# Substitutions in a minibinder against Pneumocystis CGI121

Target, the EKC/KEOPS complex subunit CGI121 from Pneumocystis: MHTFKLPNYPSEQVHIALYINIKNLQYIKNLVVSGNLGFQCAFIDASTIISFYQILAAVHNSIRNCKENELRTKNIYSEIIYSLSSTLSIIDAFEKFGITNKTENLIVIKIGGKKEQVENDLKKIINGTEIEPNDSNIEKIRDMIKIYKVKNIY

Starting minibinder, 66 residues: MRRFEELEREAERDPRLRNEFYIARRFYRALVRALRRGEISREIFEEWSNGIYRAARRIKEAPERA

This is the structural model for those sequences.
């Protein structure tokens, strides 16, 4: 799990974890939908991300919008997912970057809390293998065929 | 950054990569705004923008499947 603070927003630790080979996806989806997760975080389908630095930029944008009362969505976590999108539709952003029935690998983003506690909370919920959230591992996960098949569609 | 301008020109020649370069350029422009507002240091700007550039370039250079 990668833990850091943004320079201009040093009061909050940001935790980013990458889990592969998720075995309990439906359980995680049910917890999120029912509100029984016990904490707030963002779940992102790791196969849709081109770079770890894309995540960092989206997190920065969301924290800025939150601190400046400029959120376009309900909270800081939905704002991260919205910030990943190239569209103005919140629904389309969640459909593309959120958990789907085909999701096998997750990026999890938690803002606030101590690193050890966040790691323990995620391990209780997620049945999968944690690996480093770096560009080498993200590239291995990403579906290159789907990206290269995208044409000019308007 | 001039690197993103070069990638944009290359993406115009290869429409298969156009979407990925538009995504990378969008995040680069967001980082430029953050730098101008004093929200990130020049060191962070360079690290994050270069990371996005490298990722976009690897997508361009990835082989088509046989």
């Amino acid at each position: 799990m990668h833990t850091f603070k943004l320079p201009n927003y040093p009061s909050e630790q940001v935790h980013i974890a990458l889990y592969i080979n998720i075995k309990n996806l439906q359980y995680i989806k049910n917890l999120v939908v029912s509100g029984n997760l016990g904490f707030q975080c963002a779940f992102i389908d790791a196969s849709t991300i081109i770079s770890f630095y894309q995540i960092l930029a989206a997190v920065h944008n969301s924290i800025r919008n939150c601190k400046e009362n400029e959120l376009r969505t309900k909270n800081i976590y939905s704002e991260i997912i919205y910030s990943l999108s190239s569209t103005l539709s919140i629904i389309d952003a969640f459909e593309k970057f959120g958990i789907t029935n085909k999701t096998e690998n997750l990026i999890v983003i938690k803002i606030g809390g101590k690193k050890e506690q966040v790691e323990n909370d995620l391990k209780k919920i997620i049945n999968g293998t944690e690996i480093e959230p770096n560009d080498s591992n993200i590239e291995k996960i990403r579906d290159m065929i789907k990206i290269y098949k995208v044409k000019n569609i308007y | 950054m001039r690197r993103f301008e070069e990638l944009e020109r290359e993406a115009e020649r290869d429409p298969r990569l156009r979407n990925e370069f538009y995504i990378a350029r969008r995040f680069y422009r967001a980082l430029v705004r953050a730098l101008r507002r004093g929200e990130i240091s020049r060191e962070i700007f360079e690290e994050w923008s270069n990371g996005i550039y490298r990722a976009a370039r690897r997508i361009k250079e990835a082989p088509e499947r046989a």

The target site centres on a helical face bearing Tyr53, Gln54, Leu56, Ala57, His60 and Arg64. It extends to a polar loop (Ser85 to Thr87), Lys96 and a hydrophobic patch (Met144, Ile147, Tyr148). The binder engages it through helices 2 and 3 and their connecting loop.

All structures and binding outcomes here come from computation, not experiment. Each step alters the current lead, the best design so far, and is compared with it.

## Step 1: Phe27 to Gln

Binder Phe27, in helix 2, lies against target Gln54, Ala57, Ala58 and Leu84. If it is replaced by Gln, predicted binding improves greatly, and the substitution is carried forward.

Gln27 hydrogen-bonds to target Gln54, while binder Tyr22 and Glu64 gain contacts with target Ser86 and Tyr148, respectively. An amide probably suits this partly polar spot better than a bulky ring that offers Gln54 no such bond.

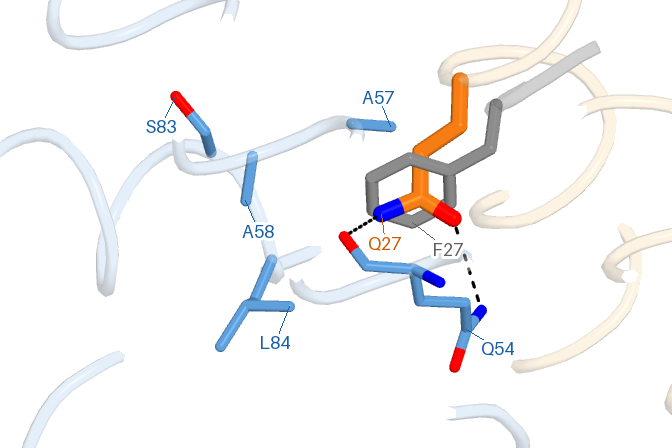
Phe27 to Gln, with the old side chain gray, the new one orange, and target Gln54, Ala57, Ala58, Ser83 and Leu84 blue. Here and below, any dashes link polar atoms that lie close in one sampled model; a bond that most other predictions lack is treated as absent in the text.

## Step 2: Asn19 to Glu

Binder Asn19, in helix 2, hydrogen-bonds to target Ser86. Next to the current lead, the Glu variant is predicted to bind worse, so Asn stays.

Glu19 forms a salt bridge with target Lys96 instead, and helix 3 loses contacts with target Met144 and Tyr148. Binder Glu20 already pairs with that lysine, so a second, adjacent carboxylate may bring more repulsion than benefit.

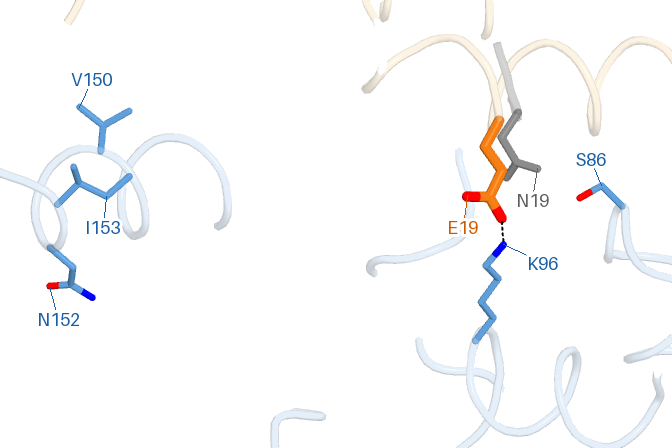
Asn19 to Glu, with target Ser86, Lys96 and Val150.

## Step 3: Tyr22 to Arg

Binder Tyr22, in helix 2, rests on target Ser86 and Tyr154. With Arg in place, expected binding is about the same, and the lead is unchanged.

Arg22 finds no lasting partner, and helix 3 contacts with target Met144 and Tyr148 are lost. The ring's contacts appear dispensable.

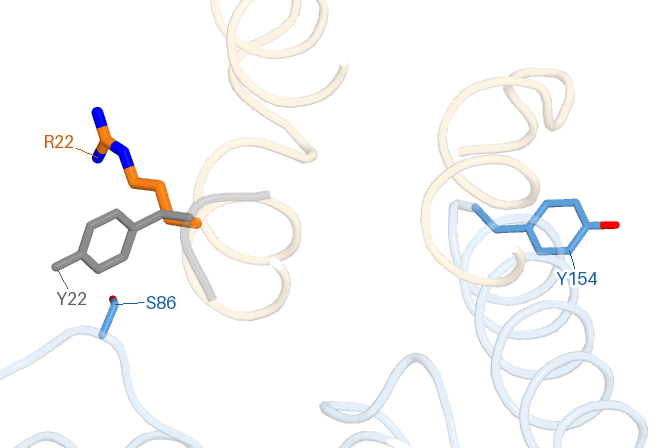
Tyr22 to Arg, with target Ser86 and Tyr154.

## Step 4: Glu20 to Pro

Binder Glu20, in helix 2, forms a salt bridge with target Lys96 and touches Ile147. The Pro substitution enhances predicted affinity and joins the lead.

Pro20 keeps the Ile147 contact without the salt bridge. Binder Asn19 gains a hydrogen bond to the Ile147 backbone, while Tyr22 leaves target Ser86. Proline is often tolerated early in a helix, and its rigid, nonpolar ring may both suit Ile147 and help position Asn19.

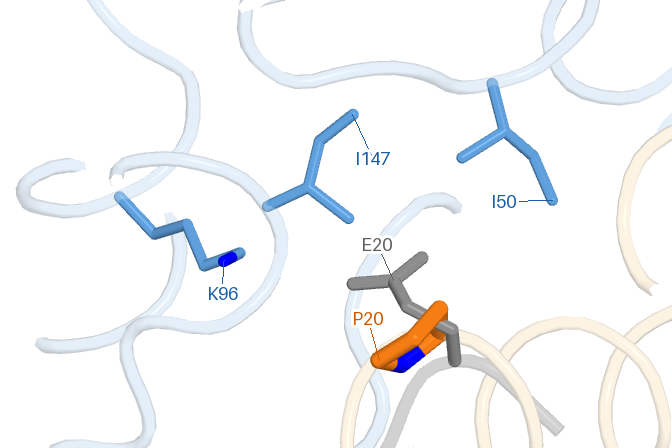
Glu20 to Pro, with target Ile50, Lys96 and Ile147.

## Step 5: Arg26 to Asn

Binder Arg26, in helix 2, hydrogen-bonds to the target backbone at Tyr82 and Ser85. If Asn takes its place, modelled binding is essentially unaffected, and Arg is retained.

The shorter Asn26 only grazes target Ser85 and Ser86, and binder Ile23 loses contact with Ser85. The arginine's bonds may yield little net gain because water can replace them.

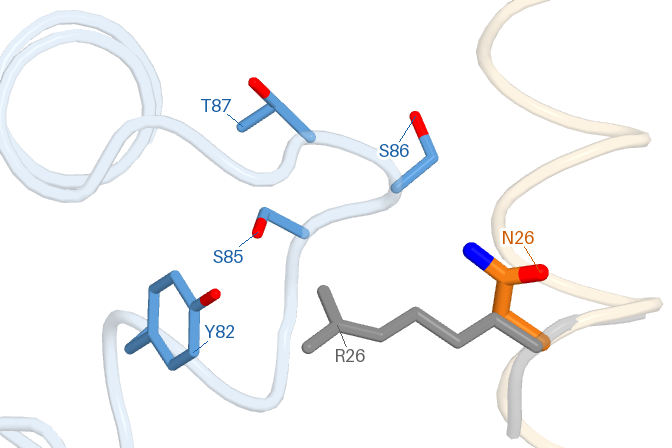
Arg26 to Asn, with target Tyr82, Ser85, Ser86 and Thr87.

## Step 6: Pro63 to Ile

Binder Pro63, late in helix 3, has no consistent contact with the target. Compared with the current lead, the Ile variant is predicted to bind better and becomes the new lead.

Ile63 settles against target Met144 and Tyr148. Binder Ile23 gains contact with target Ile50, and Arg58 with target Glu139, while Asn19 loses its bond to Ser86. Covering the hydrophobic patch is the likely benefit, though removing proline may also steady the helix.

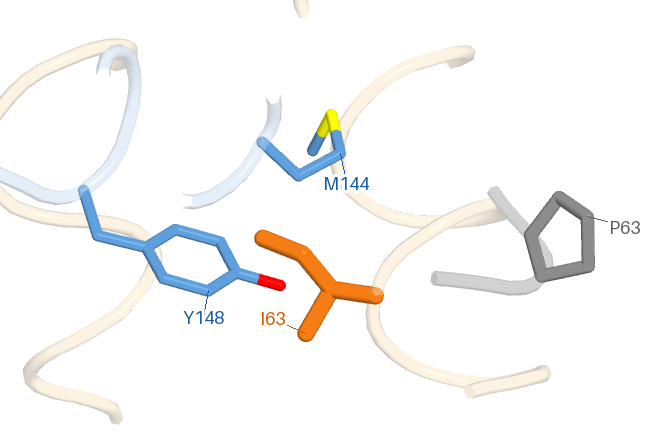
Pro63 to Ile beside target Met144 and Tyr148, with the old binder superimposed on the new pose.

## Step 7: Asn19 to Arg

Binder Asn19 now hydrogen-bonds to the backbone of target Ile147 and touches Tyr148. With Arg here, computed binding is much the same, so Asn remains.

Arg19 bonds to the backbone of target Lys146 and Ile147 but approaches the positive Lys96. Binder Ala62 gains contact with target Met144, and Arg26 loses a bond to target Ser85. These gains and costs may cancel.

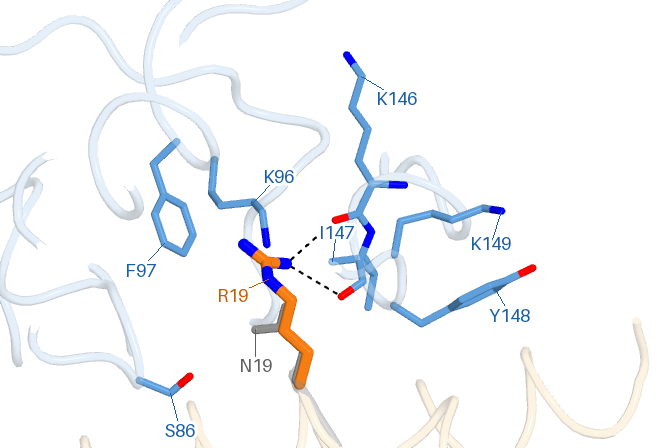
Asn19 to Arg, with target Lys96, Lys146, Ile147 and Tyr148.

## Step 8: Arg26 to Leu

In this lead, binder Arg26 hydrogen-bonds to target Ser85 and the Thr87 backbone, and touches Ser86. The Leu substitution is neutral for predicted affinity and is not kept.

Leu26 lies against target Ser85 and Thr87 without hydrogen bonds. Among other shifts, binder Gln27 gains a bond to the backbone of target Leu84. As with Asn, the arginine's polar network seems replaceable.

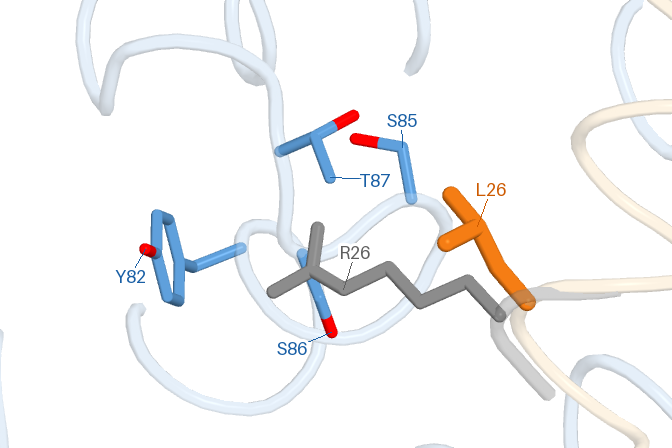
Arg26 to Leu, with target Tyr82, Ser85, Ser86 and Thr87.

## Step 9: Trp48 to Phe

Binder Trp48, in helix 3, spans target Tyr53, Leu56, Ala57 and His60. If it becomes Phe, predicted binding is severely compromised, so Trp stays.

Phe48 reaches only Tyr53 and Leu56, and binder Leu31 also loses contact with target Ala57. The smaller ring probably leaves the centre of the interface underfilled.

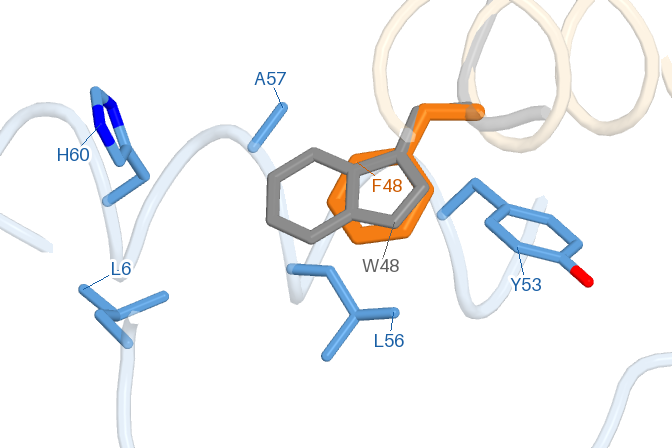
Trp48 to Phe, with target Leu6, Tyr53, Leu56, Ala57 and His60.

## Step 10: Asn19 to Glu, alongside Pro20 and Ile63

Glu again replaces binder Asn19, which now contacts target Ile147 and Tyr148. Next to the current lead, this variant is expected to bind about equally well, and it is not adopted.

Glu19 forms a salt bridge with target Lys96, hydrogen-bonds to Ser86 and touches Tyr148, as does binder Pro20. The absence of Glu20 may explain why the penalty of step 2 disappears, although position 63 has also changed.

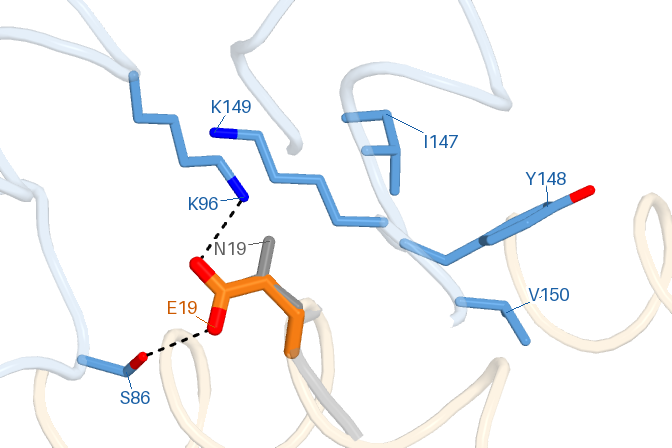
Asn19 to Glu, with target Ser86, Lys96, Ile147 and Tyr148.

## Step 11: Arg54 to Leu

Binder Arg54, in helix 3, only brushes target Tyr53. With Leu in place, modelled binding is about the same, and the lead stands.

Leu54 makes no persistent contact, and binder Arg58 loses its packing against target Glu139. Position 54 seems too peripheral to bury a hydrophobic group.

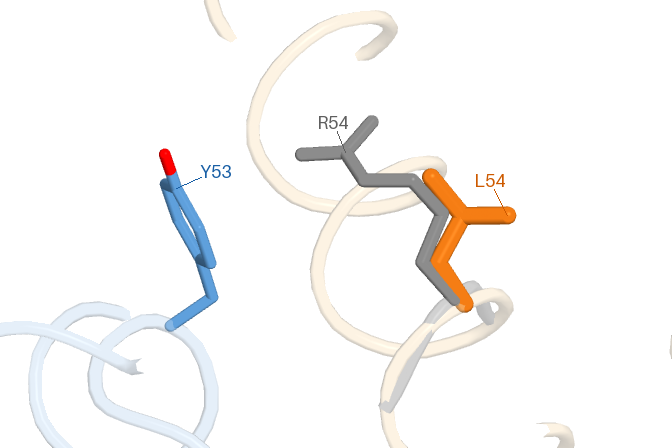
Arg54 to Leu, with target Tyr53.

## Step 12: Ala34 to Lys

Binder Ala34, in helix 2, sits just within reach of target His60. The Lys substitution sharply reduces predicted affinity and is discarded.

Lys34 presses on His60, and binder Trp48 gains contact with target Leu6. Further along helix 2, however, Ile23 loses target Gln54 and Ser86, and Arg26 loses a bond to target Ser85. A long, charged side chain in a tight space may push the helix out of position.

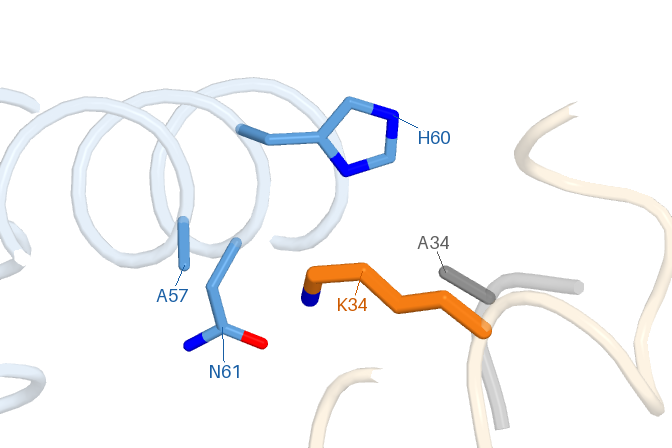
Ala34 to Lys, with target Ala57, His60 and Asn61.

## Step 13: Arg37 to Asp

Binder Arg37, ending helix 2, lies against the similarly charged target Arg64. If Asp replaces it, predicted binding hardly changes, and Arg is retained.

Asp37 forms a salt bridge with Arg64, but binder Arg33 now sits near that same positive charge, and Arg58 loses packing against target Glu139. The repulsion may simply have moved.

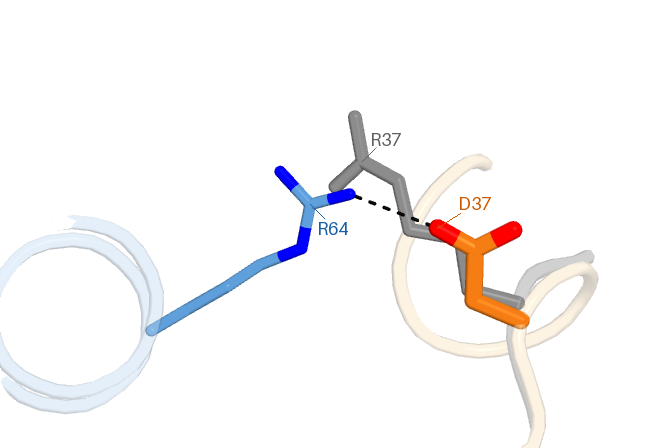
Arg37 to Asp, with target Arg64.

## Step 14: Asn19 to Ser

Ser replaces binder Asn19, which bonds to the backbone of target Ile147 and rests on Tyr148. Relative to the current lead, the variant is computed to bind about as well, and Asn stays.

Ser19 preserves the backbone bond and adds one to target Lys96, but gives up Tyr148. A small hydroxyl appears to be an adequate stand-in for the amide.

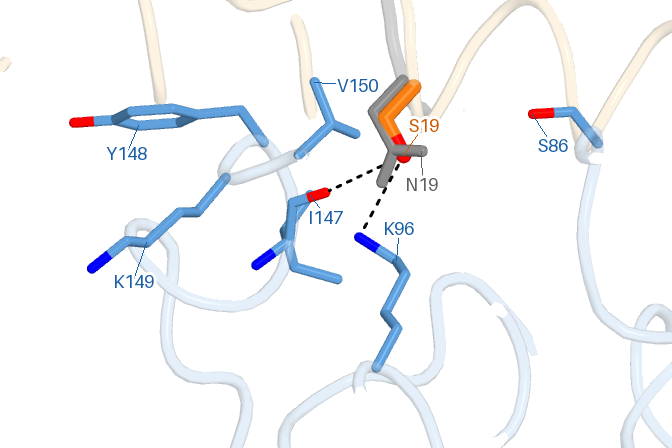
Asn19 to Ser, with target Lys96, Ile147 and Tyr148.

## Step 15: Asn19 to Ala

Ala removes the amide of binder Asn19, beside target Ile147 and Tyr148. With this substitution, expected binding is about the same, and the lead is unchanged.

Ala19 only skims the surrounding target residues. This suggests that hydrogen bonds at position 19 contribute little in this lead, consistent with the Arg, Glu and Ser results.

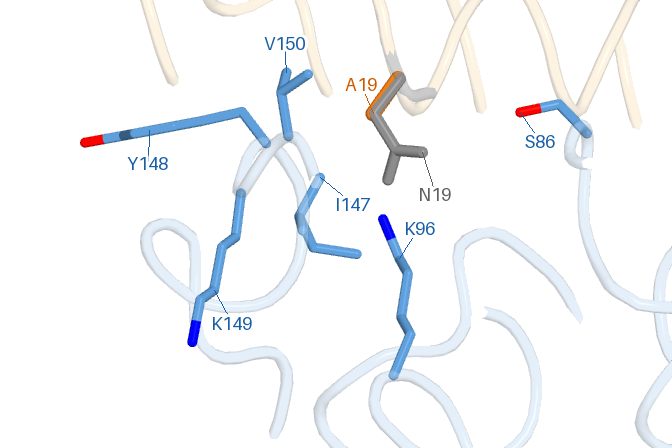
Asn19 to Ala, with target Ser86, Lys96, Ile147, Tyr148 and Lys149.

## Step 16: Arg54 to Phe

Binder Arg54 has only its marginal contact with target Tyr53. The Phe substitution is neutral with respect to predicted affinity and is not carried forward.

Phe54 forms no stable contact with the tyrosine, though binder Arg58 gains a salt bridge to target Asp135. Like Leu, the ring probably lies outside the interface.

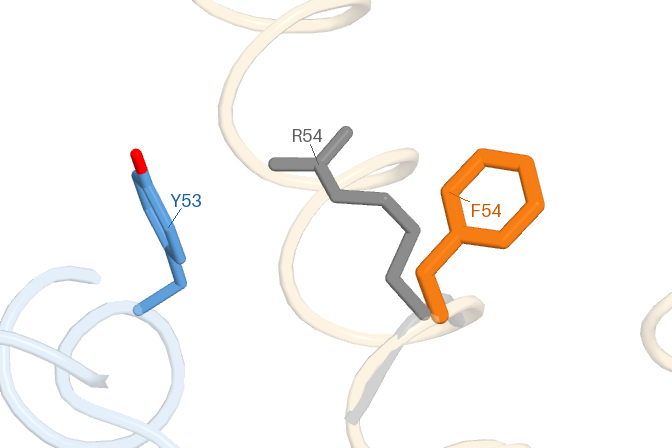
Arg54 to Phe, with target Tyr53.

## Final design

The highest-ranked design: MRRFEELEREAERDPRLRNPFYIARRQYRALVRALRRGEISREIFEEWSNGIYRAARRIKEAIERA

It carries Phe27 to Gln, Glu20 to Pro and Pro63 to Ile. Its interface is modelled with confidence, and it is predicted to bind far better than the start.

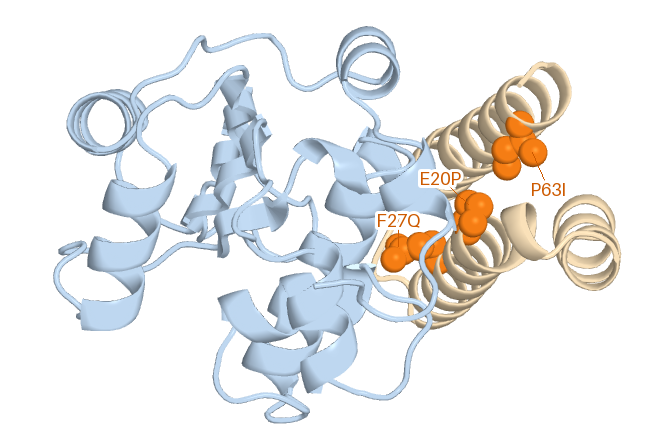
The final complex, with the target pale blue, the binder pale orange and the substituted side chains as orange spheres.

## What the predictions favor

The predictions favor a large aromatic side chain at binder position 48, where Trp covers target Tyr53, Leu56, Ala57 and His60. They prefer polar Gln over Phe at 27, facing target Gln54. At the target's hydrophobic patch they favor nonpolar partners: Pro at 20 against Ile147, and Ile at 63 against Met144 and Tyr148. Binder Ile23, Glu39, Ile52 and Ile59 also line the interface, but their preferences are untested.

Binder positions 22, 26, 37 and 54 tolerate the substitutions tried, as does 19 in the final lead, and a new salt bridge alone does not ensure better predicted binding. The changes to avoid are shrinking Trp48 to Phe, replacing small Ala34 with a long, charged residue such as Lys, and placing Glu at 19 while Glu20 is present.